# A nanobody interface with an ANTAR domain-containing protein

The target is an ANTAR domain-containing protein from Sphingomonadaceae.

Target sequence: MNPDDDDRSMRRRELLDSLKITRTIFARAGDVARATKLELGIQMLLDQRVSDRMLDLLAQSAAIAARDAAELVPAERH

Starting nanobody, numbered sequentially along the chain: EVQLVESGGGLVQPGGSLTLSCAASGSSIAFYIMAWYRQAPGKKRELVAEITSGGSTDYMDSVKGRFTISRDNAKNSVYLQMNSLRAEDTAVYYCAAGNLDGRGYAIYHWGQGTLVTVSS

A model of the two together, with the target as the first chain:
């Protein structure tokens, strides 16, 4: 097993899971536009091999989307 | 929104050369990651070559030394020079563009594809 291939596969799986969770949050909130953008990223990961640079771009996007989605879920601190 | 149109595909003998062109419209591609993908019959689409906005390139192993990706931002276009073509290079070739929108969300654009057939 090539360690680089295994690490890349784990990164891809983690990214895919994050995108699916975030897409679901936006879809439930009725934000079709953001959910659609996340669905496109999900399909790219499922349907084809992506470069490390495209994975970086998707990861940046996923982080932004996760922060946006967190604002839709109330914090229970007070 | 970016629209991408590929051209330059055709029938070529093994060992021959082709230049594929990808003309972009709707927006400048200057800050996009641009790529060529290919899909052979019955196979999944695979990355062939990629070029960053800064001009750095990457290639799949089987095309290194034979294919060259380039961009001309003034013409809003991307090219794939394919030399020493082999039967296994037969596929539909797609141009793709990736970037982040103003909110940081990934955006992706695909062309319709151009067919390259390498046959004796």
């Amino acid at each position: 097993m090539n360690p680089d291939d295994d690490d890349r596969s784990m990164r891809r799986r983690e990214l895919l899971d994050s995108l699916k969770i975030t897409r679901t949050i936006f879809a439930r909130a009725g934000d079709v536009a953001r959910a659609t953008k996340l669905e496109l990223g999900i399909q790219m990961l499922l349907d084809q091999r992506v470069s490390d640079r495209m994975l970086d771009l998707l990861a940046q996007s996923a982080a932004i989307a996760a922060r946006d989605a967190a604002e839709l879920v109330p914090a229970e601190r007070h | 929104e970016v629209q991408l149109v590929e051209s330059g595909g055709g029938l070529v003998q093994p060992g021959g050369s082709l230049t594929l062109s990808c003309a972009a419209s709707g927006s400048s591609i200057a800050f996009y990651i641009m790529a060529w993908y290919r899909q052979a019959p019955g196979k999944k689409r695979e990355l062939v070559a990629e070029i960053t906005s800064g001009g750095s390139t990457d290639y799949m192993d089987s095309v290194k030394g034979r294919f060259t990706i380039s961009r001309d931002n003034a013409k809003n276009s991307v090219y794939l020079q394919m030399n020493s073509l082999r039967a296994e290079d037969t596929a539909v070739y797609y141009c793709a563009a990736g970037n982040l929108d103003g909110r940081g969300y990934a955006i992706y654009h695909w062309g319709q594809g151009t067919l390259v057939t390498v046959s004796s």

All structures and outcomes here reflect a computational view of the interface, and none is a laboratory measurement.

## The CDR3 loop

Design 1 makes the substitution Gly104→Arg in the starting nanobody, our initial reference. This CDR3 glycine only grazes target Gln60, Ser61 and Ile64. The design is predicted to bind far worse and has no reliable placement on the target. A plausible reason is that the loop runs too close to the target helix here to accommodate a long, charged side chain.

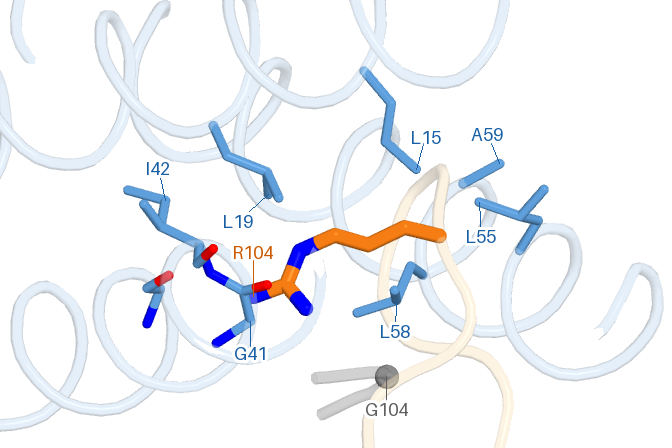
Gly104→Arg overlaid on the reference pose, with the old residue in gray, the new one in orange and target residues, including Leu38, Gly41 and Leu58, in blue. Each close-up shows one of several predicted models, with close polar atoms joined by dashes; a bond that most other predictions lack is treated as absent in the text.

Design 2 changes the next positions, Tyr105→Lys/Ala106→His. The tyrosine lies against target Arg34, Lys37, Leu38, Ile64 and Ala65 and hydrogen-bonds to Asp68, while the alanine makes a backbone hydrogen bond to target Ser61. The result is a much poorer predicted binder, with an uncertain binding mode. Lysine may be repelled by the target's basic residues, or histidine may crowd the backbone bond; the paired change cannot distinguish these effects.

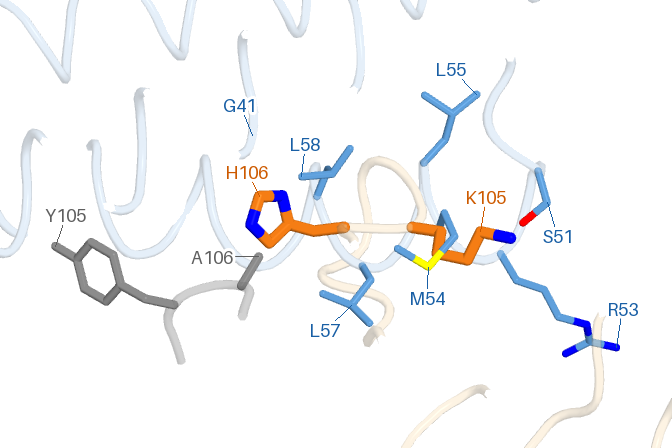
Tyr105→Lys/Ala106→His overlaid on the reference pose, with target residues including Met54, Leu57 and Leu58.

In design 3, Asn99→Lys/Tyr105→Gln replaces the same tyrosine along with an asparagine that lightly brushes target Leu57. Predicted binding is worse, and the new contacts cannot be assigned with confidence. Losing the aromatic ring and adding a charge beside a leucine are both possible costs.

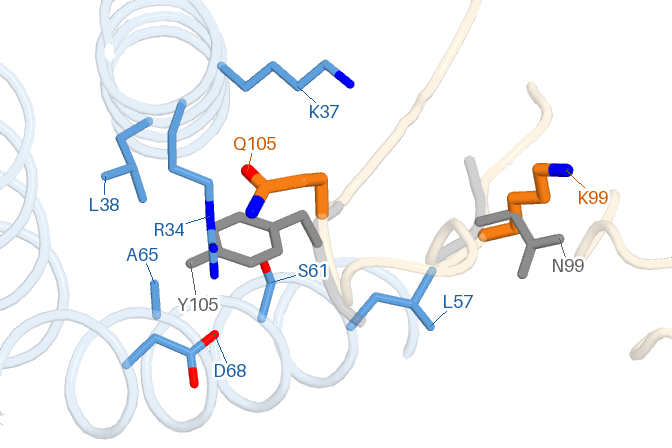
Asn99→Lys/Tyr105→Gln, with target residues including Arg34, Lys37, Leu57 and Asp68.

Design 4 carries Asp101→Tyr, at a position where the aspartate forms a salt bridge with target Lys37. It is predicted to bind far worse, and no dependable complex emerges. Tyrosine cannot supply the negative charge, and its bulk may also disturb the loop. The starting nanobody remains the reference.

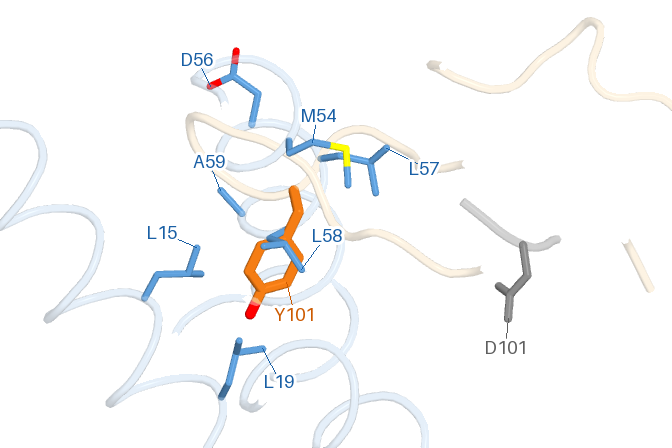
Asp101→Tyr overlaid on the reference pose, with target residues including Met54, Asp56 and Leu57.

## CDR2 and target Arg53

Design 5 removes a methyl group with Thr52→Ser. The threonine, in CDR2, rests against target Arg53. This is a far better predicted binder and becomes the reference. Serine keeps the contact, and binder Glu50 and Asp58 now form salt bridges with Arg53, although binder Ile33 loses its packing against target Leu57. Removing the branch near the backbone probably lets the arginine settle between the acidic side chains. A substitution can thus matter mostly through what its neighbours do.

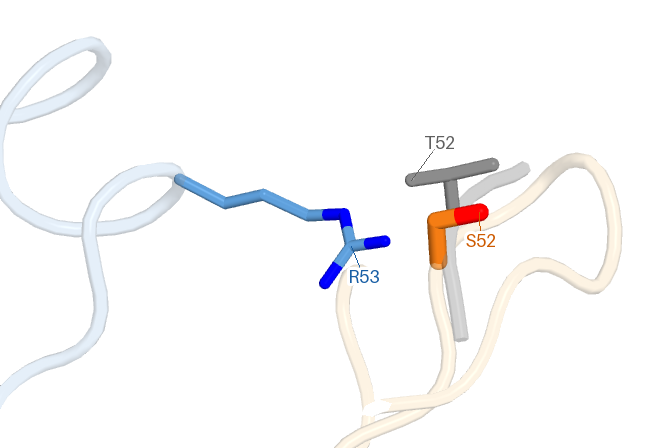
Thr52→Ser beside target Arg53.

## Along the CDR loops

Design 6 introduces Phe31→Gly/Asn99→Gly. Phe31, in CDR1, has no persistent contact with the target, and Asn99 only skims target Leu57. The design is predicted to bind better, so both glycines join Ser52 in the reference. Neither gains a contact, and binder Leu100 loses its packing against target Gln60. The contacts do not explain the improvement, and neither substitution can be credited alone.

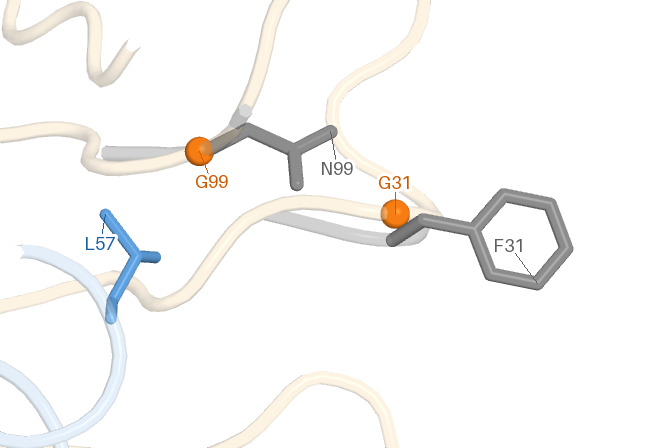
Phe31→Gly/Asn99→Gly, shown with target Leu57.

Design 7 adds side chains to CDR3 through Gly98→Tyr/Gly104→Gln. In the reference, Gly98 lies at the edge of contact with target Met54 and Leu57, and Gly104 makes a backbone hydrogen bond to target Ser61. The pair gives a poorer predicted binder. Yet Tyr98 packs against target Met44 and Met54, while Gln104 keeps the backbone bond, hydrogen-bonds to target Gln60 and meets Ile64. Binder Tyr108 also reaches target Leu40, Gly41 and Leu58, but binder Tyr105 loses target Leu38. The added bulk may shift the loop unfavorably; more contacts do not guarantee a better prediction.

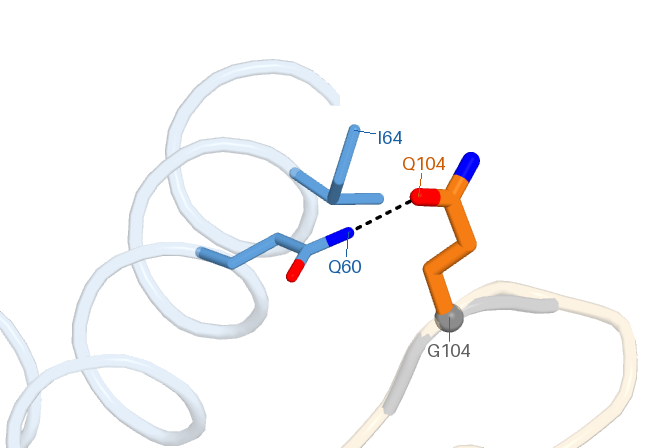
Gly104→Gln with target Gln60 and Ile64.

Design 8 makes Tyr105→Gln alone. The tyrosine now covers target Arg34, Lys37, Leu38 and Ala65 and hydrogen-bonds to Asp68. Without it, the nanobody is predicted to bind much worse. Glutamine retains only the packing against Lys37. Although it can form hydrogen bonds, it apparently lacks the reach and broad, flat surface needed to span these helical segments of the target.

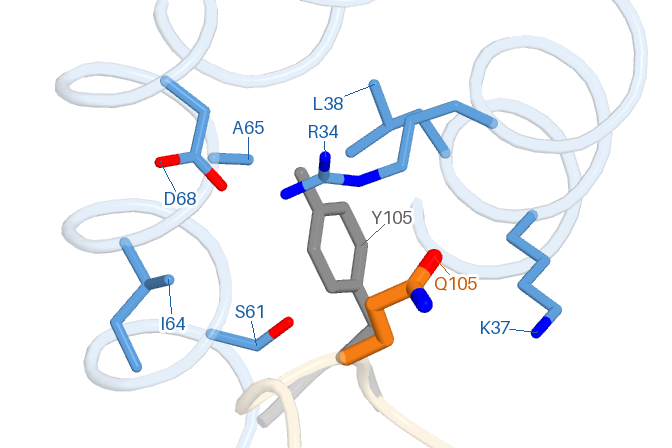
Tyr105→Gln among target residues including Arg34, Lys37, Leu38 and Asp68.

Design 9 is Gly98→Asp/Leu100→Gly. The glycine makes only glancing contact with target Met54 and Leu57, whereas the leucine sits against Leu57. Predicted binding is far worse, and the arrangement of the complex is unresolved. Placing a carboxylate near nonpolar residues could be costly, as could removing the leucine's hydrophobic surface.

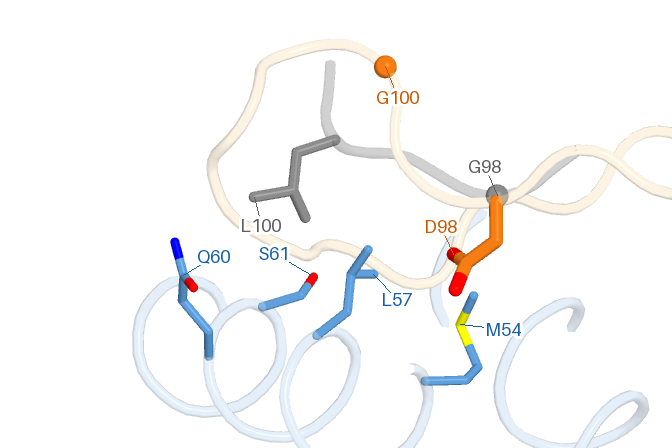
Gly98→Asp/Leu100→Gly overlaid on the reference pose, with target Met54, Leu57, Gln60 and Ser61.

With Asp58→Trp/Tyr105→His, design 10 alters both CDR2 and CDR3. Asp58 pairs with target Arg53, and Tyr105 spans the site between target Arg34 and Asp68. This is a much poorer predicted binder, without a trustworthy bound structure. Tryptophan cannot preserve the salt bridge, and histidine, though aromatic, is shorter and more polar than tyrosine. Either change could be responsible.

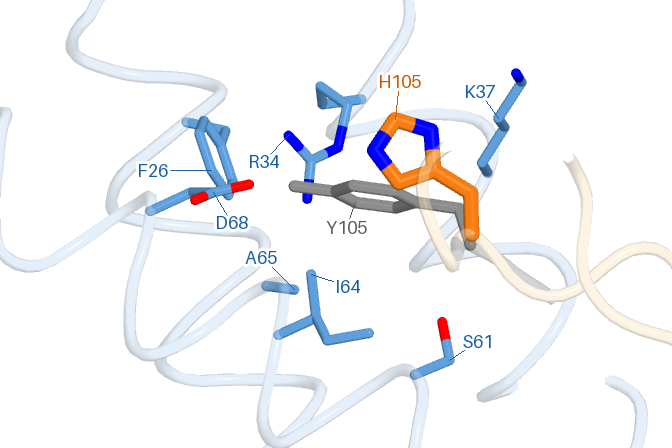
Tyr105→His with target residues including Phe26, Arg34, Lys37 and Asp68.

Design 11 combines Gly98→Asn/Ala106→Arg. The glycine is loosely adjacent to target Met54 and Leu57, and the alanine makes its backbone bond to target Ser61. The design is predicted to bind far worse, leaving its contacts uncertain. A backbone hydrogen bond requires close approach, which arginine might obstruct, although asparagine may contribute too. Design 6 remains the reference.

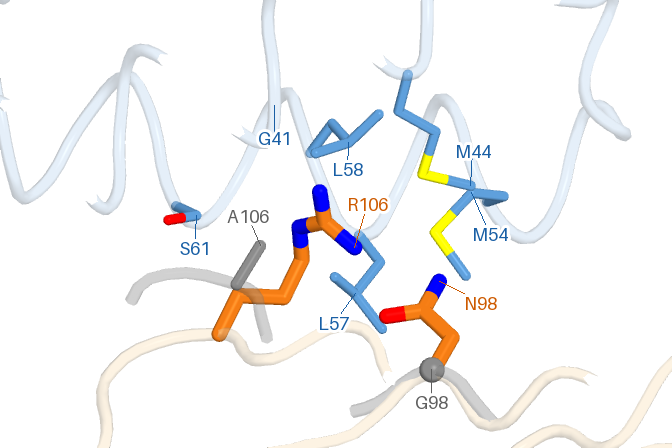
Gly98→Asn/Ala106→Arg overlaid on the reference pose, with target residues including Met54, Leu57 and Ser61.

## Position 52 in CDR2

Design 12 makes Ser52→Glu, where the serine touches target Arg53. Predicted binding is essentially unchanged, and the reference keeps serine. Glutamate preserves the packing and adds a salt bridge to Arg53, while binder Ser56 gains a hydrogen bond to it. With binder Glu50 and Asp58 already paired to this arginine, another acid may only just repay the cost of shedding water.

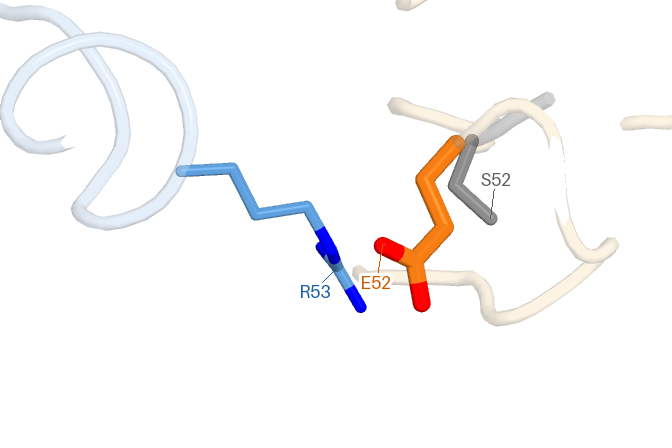
Ser52→Glu beside target Arg53.

Design 13, Ser52→Thr, restores the starting residue in place of the serine that contacts target Arg53. The reversal is a poorer predicted binder, in agreement with design 5. Threonine still meets Arg53, but binder Lys44 loses a hydrogen bond to the backbone of target Leu46. Since the larger glutamate is tolerated, branching close to the backbone is a likelier problem than overall size.

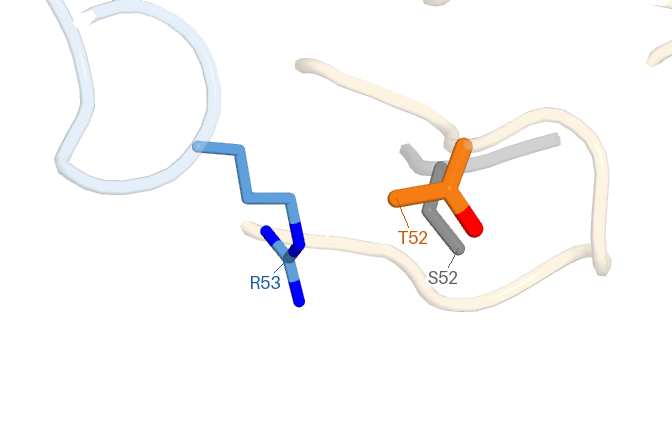
Ser52→Thr beside target Arg53.

## CDR3 aromatics and the other loop contacts

Design 14 removes a hydroxyl group through Tyr108→Phe. The tyrosine rests on target Met44 and Met54. The design is predicted to bind better and becomes the reference. Phenylalanine keeps both methionines and adds target Leu40, Gly41 and Leu58. This patch is nonpolar, so a ring with no hydroxyl to satisfy probably fits it more easily.

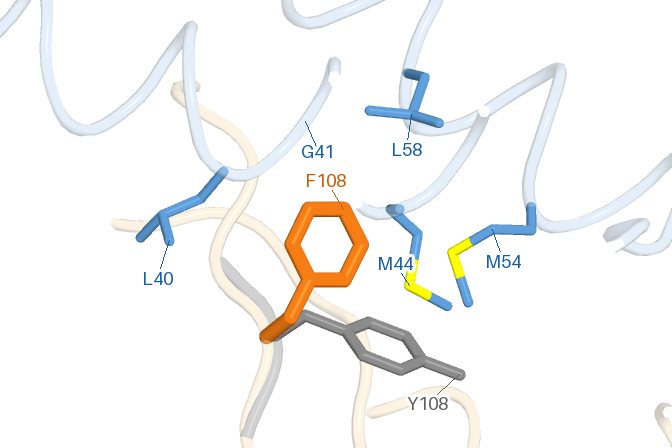
Tyr108→Phe with target Leu40, Gly41, Met44, Met54 and Leu58.

Design 15 brings in Ser56→Lys/Tyr105→Arg. The CDR2 serine has marginal contact with target Arg53, while the tyrosine lies across target Arg34, Lys37, Leu38 and Ala65 and bonds to Asp68. A far poorer predicted binder results, with no well-defined position on the target. Arginine could in principle pair with Asp68, but both substitutions put positive charge near basic target residues, so repulsion is a reasonable suspicion.

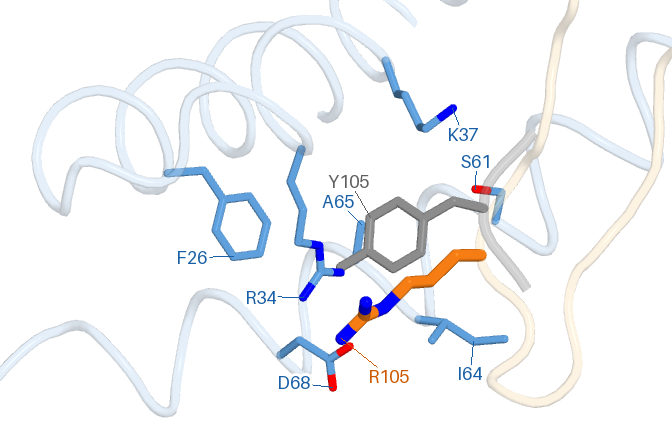
Tyr105→Arg with target residues including Arg34, Lys37, Ala65 and Asp68.

Design 16 carries Ile33→Asp/Asp101→Gly. In the current reference, the CDR1 isoleucine contacts target Arg53 and Leu57, and the aspartate pairs with target Lys37. The nanobody is predicted to bind much worse, and its placement is too uncertain to interpret. Aspartate is probably a poor partner for Leu57, and glycine cannot maintain the salt bridge, but their separate effects are unknown.

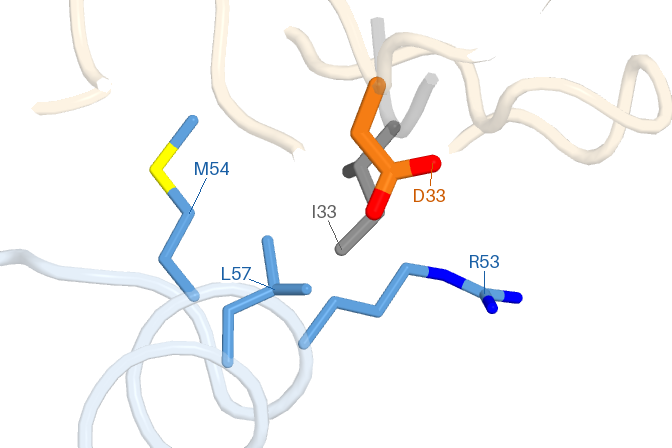
Ile33→Asp with target Arg53, Met54 and Leu57.

Design 17 is Ser52→Glu/Tyr105→Trp, replacing the serine against target Arg53 and the tyrosine between target Arg34 and Asp68. Predicted binding is far worse. Glu52 again forms its salt bridge. Trp105 keeps the hydrogen bond to Asp68 and reaches target Phe26, but no longer packs against target Lys37. Binder Gly104 also loses its bond to target Ser61, and binder Phe108 loses target Leu40. Because Glu52 alone is neutral in design 12, the larger ring is the likelier cause, perhaps by displacing CDR3.

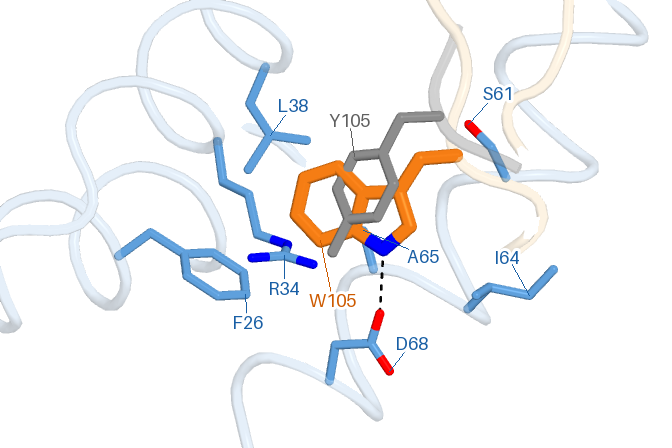
Tyr105→Trp with target residues including Phe26, Arg34, Leu38 and Asp68.

## The whole interface

The best design overall is design 14, which carries Phe31→Gly/Thr52→Ser/Asn99→Gly/Tyr108→Phe. It is a far better predicted binder than the starting nanobody, and its interface is modelled with confidence.

Final sequence: EVQLVESGGGLVQPGGSLTLSCAASGSSIAGYIMAWYRQAPGKKRELVAEISSGGSTDYMDSVKGRFTISRDNAKNSVYLQMNSLRAEDTAVYYCAAGGLDGRGYAIFHWGQGTLVTVSS

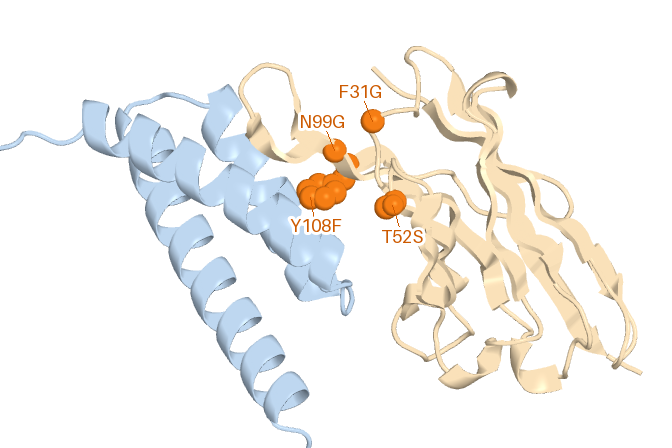
The final complex, with the target in pale blue, the binder in pale orange and the side chains that differ from the start as orange spheres.

The predictions favor distinct aromatic residues in CDR3. Position 105 suits tyrosine, which packs across target Arg34, Lys37, Leu38 and Ala65 while hydrogen-bonding to Asp68. Every design replacing it fares worse, although only glutamine is tested alone. Position 108 suits phenylalanine, against the nonpolar patch around target Met44, Met54 and Leu58.

They also favor acidic partners for the target's basic residues: binder Asp101 for Lys37, and binder Glu50 and Asp58 for Arg53. Beside that arginine, serine at binder position 52 is sufficient, and glutamate offers no clear gain. Binder Ile33 and Leu100 supply hydrophobic cover for target Leu57. The framework residues Tyr37, Arg45, Leu47 and Trp110 complete the interface around target Met44, Gln48 and Ser51, though their preferences are untested.

Finally, the predictions favor keeping binder Gly98, Gly104 and Ala106 small, with the latter two making backbone hydrogen bonds to target Ser61. The evidence at 98 and 106 comes only from paired substitutions, as does the support for glycines at 31 and 99. The changes to avoid are added bulk at these small CDR3 positions, threonine at 52, loss of the salt-bridging acids and replacement of Tyr105.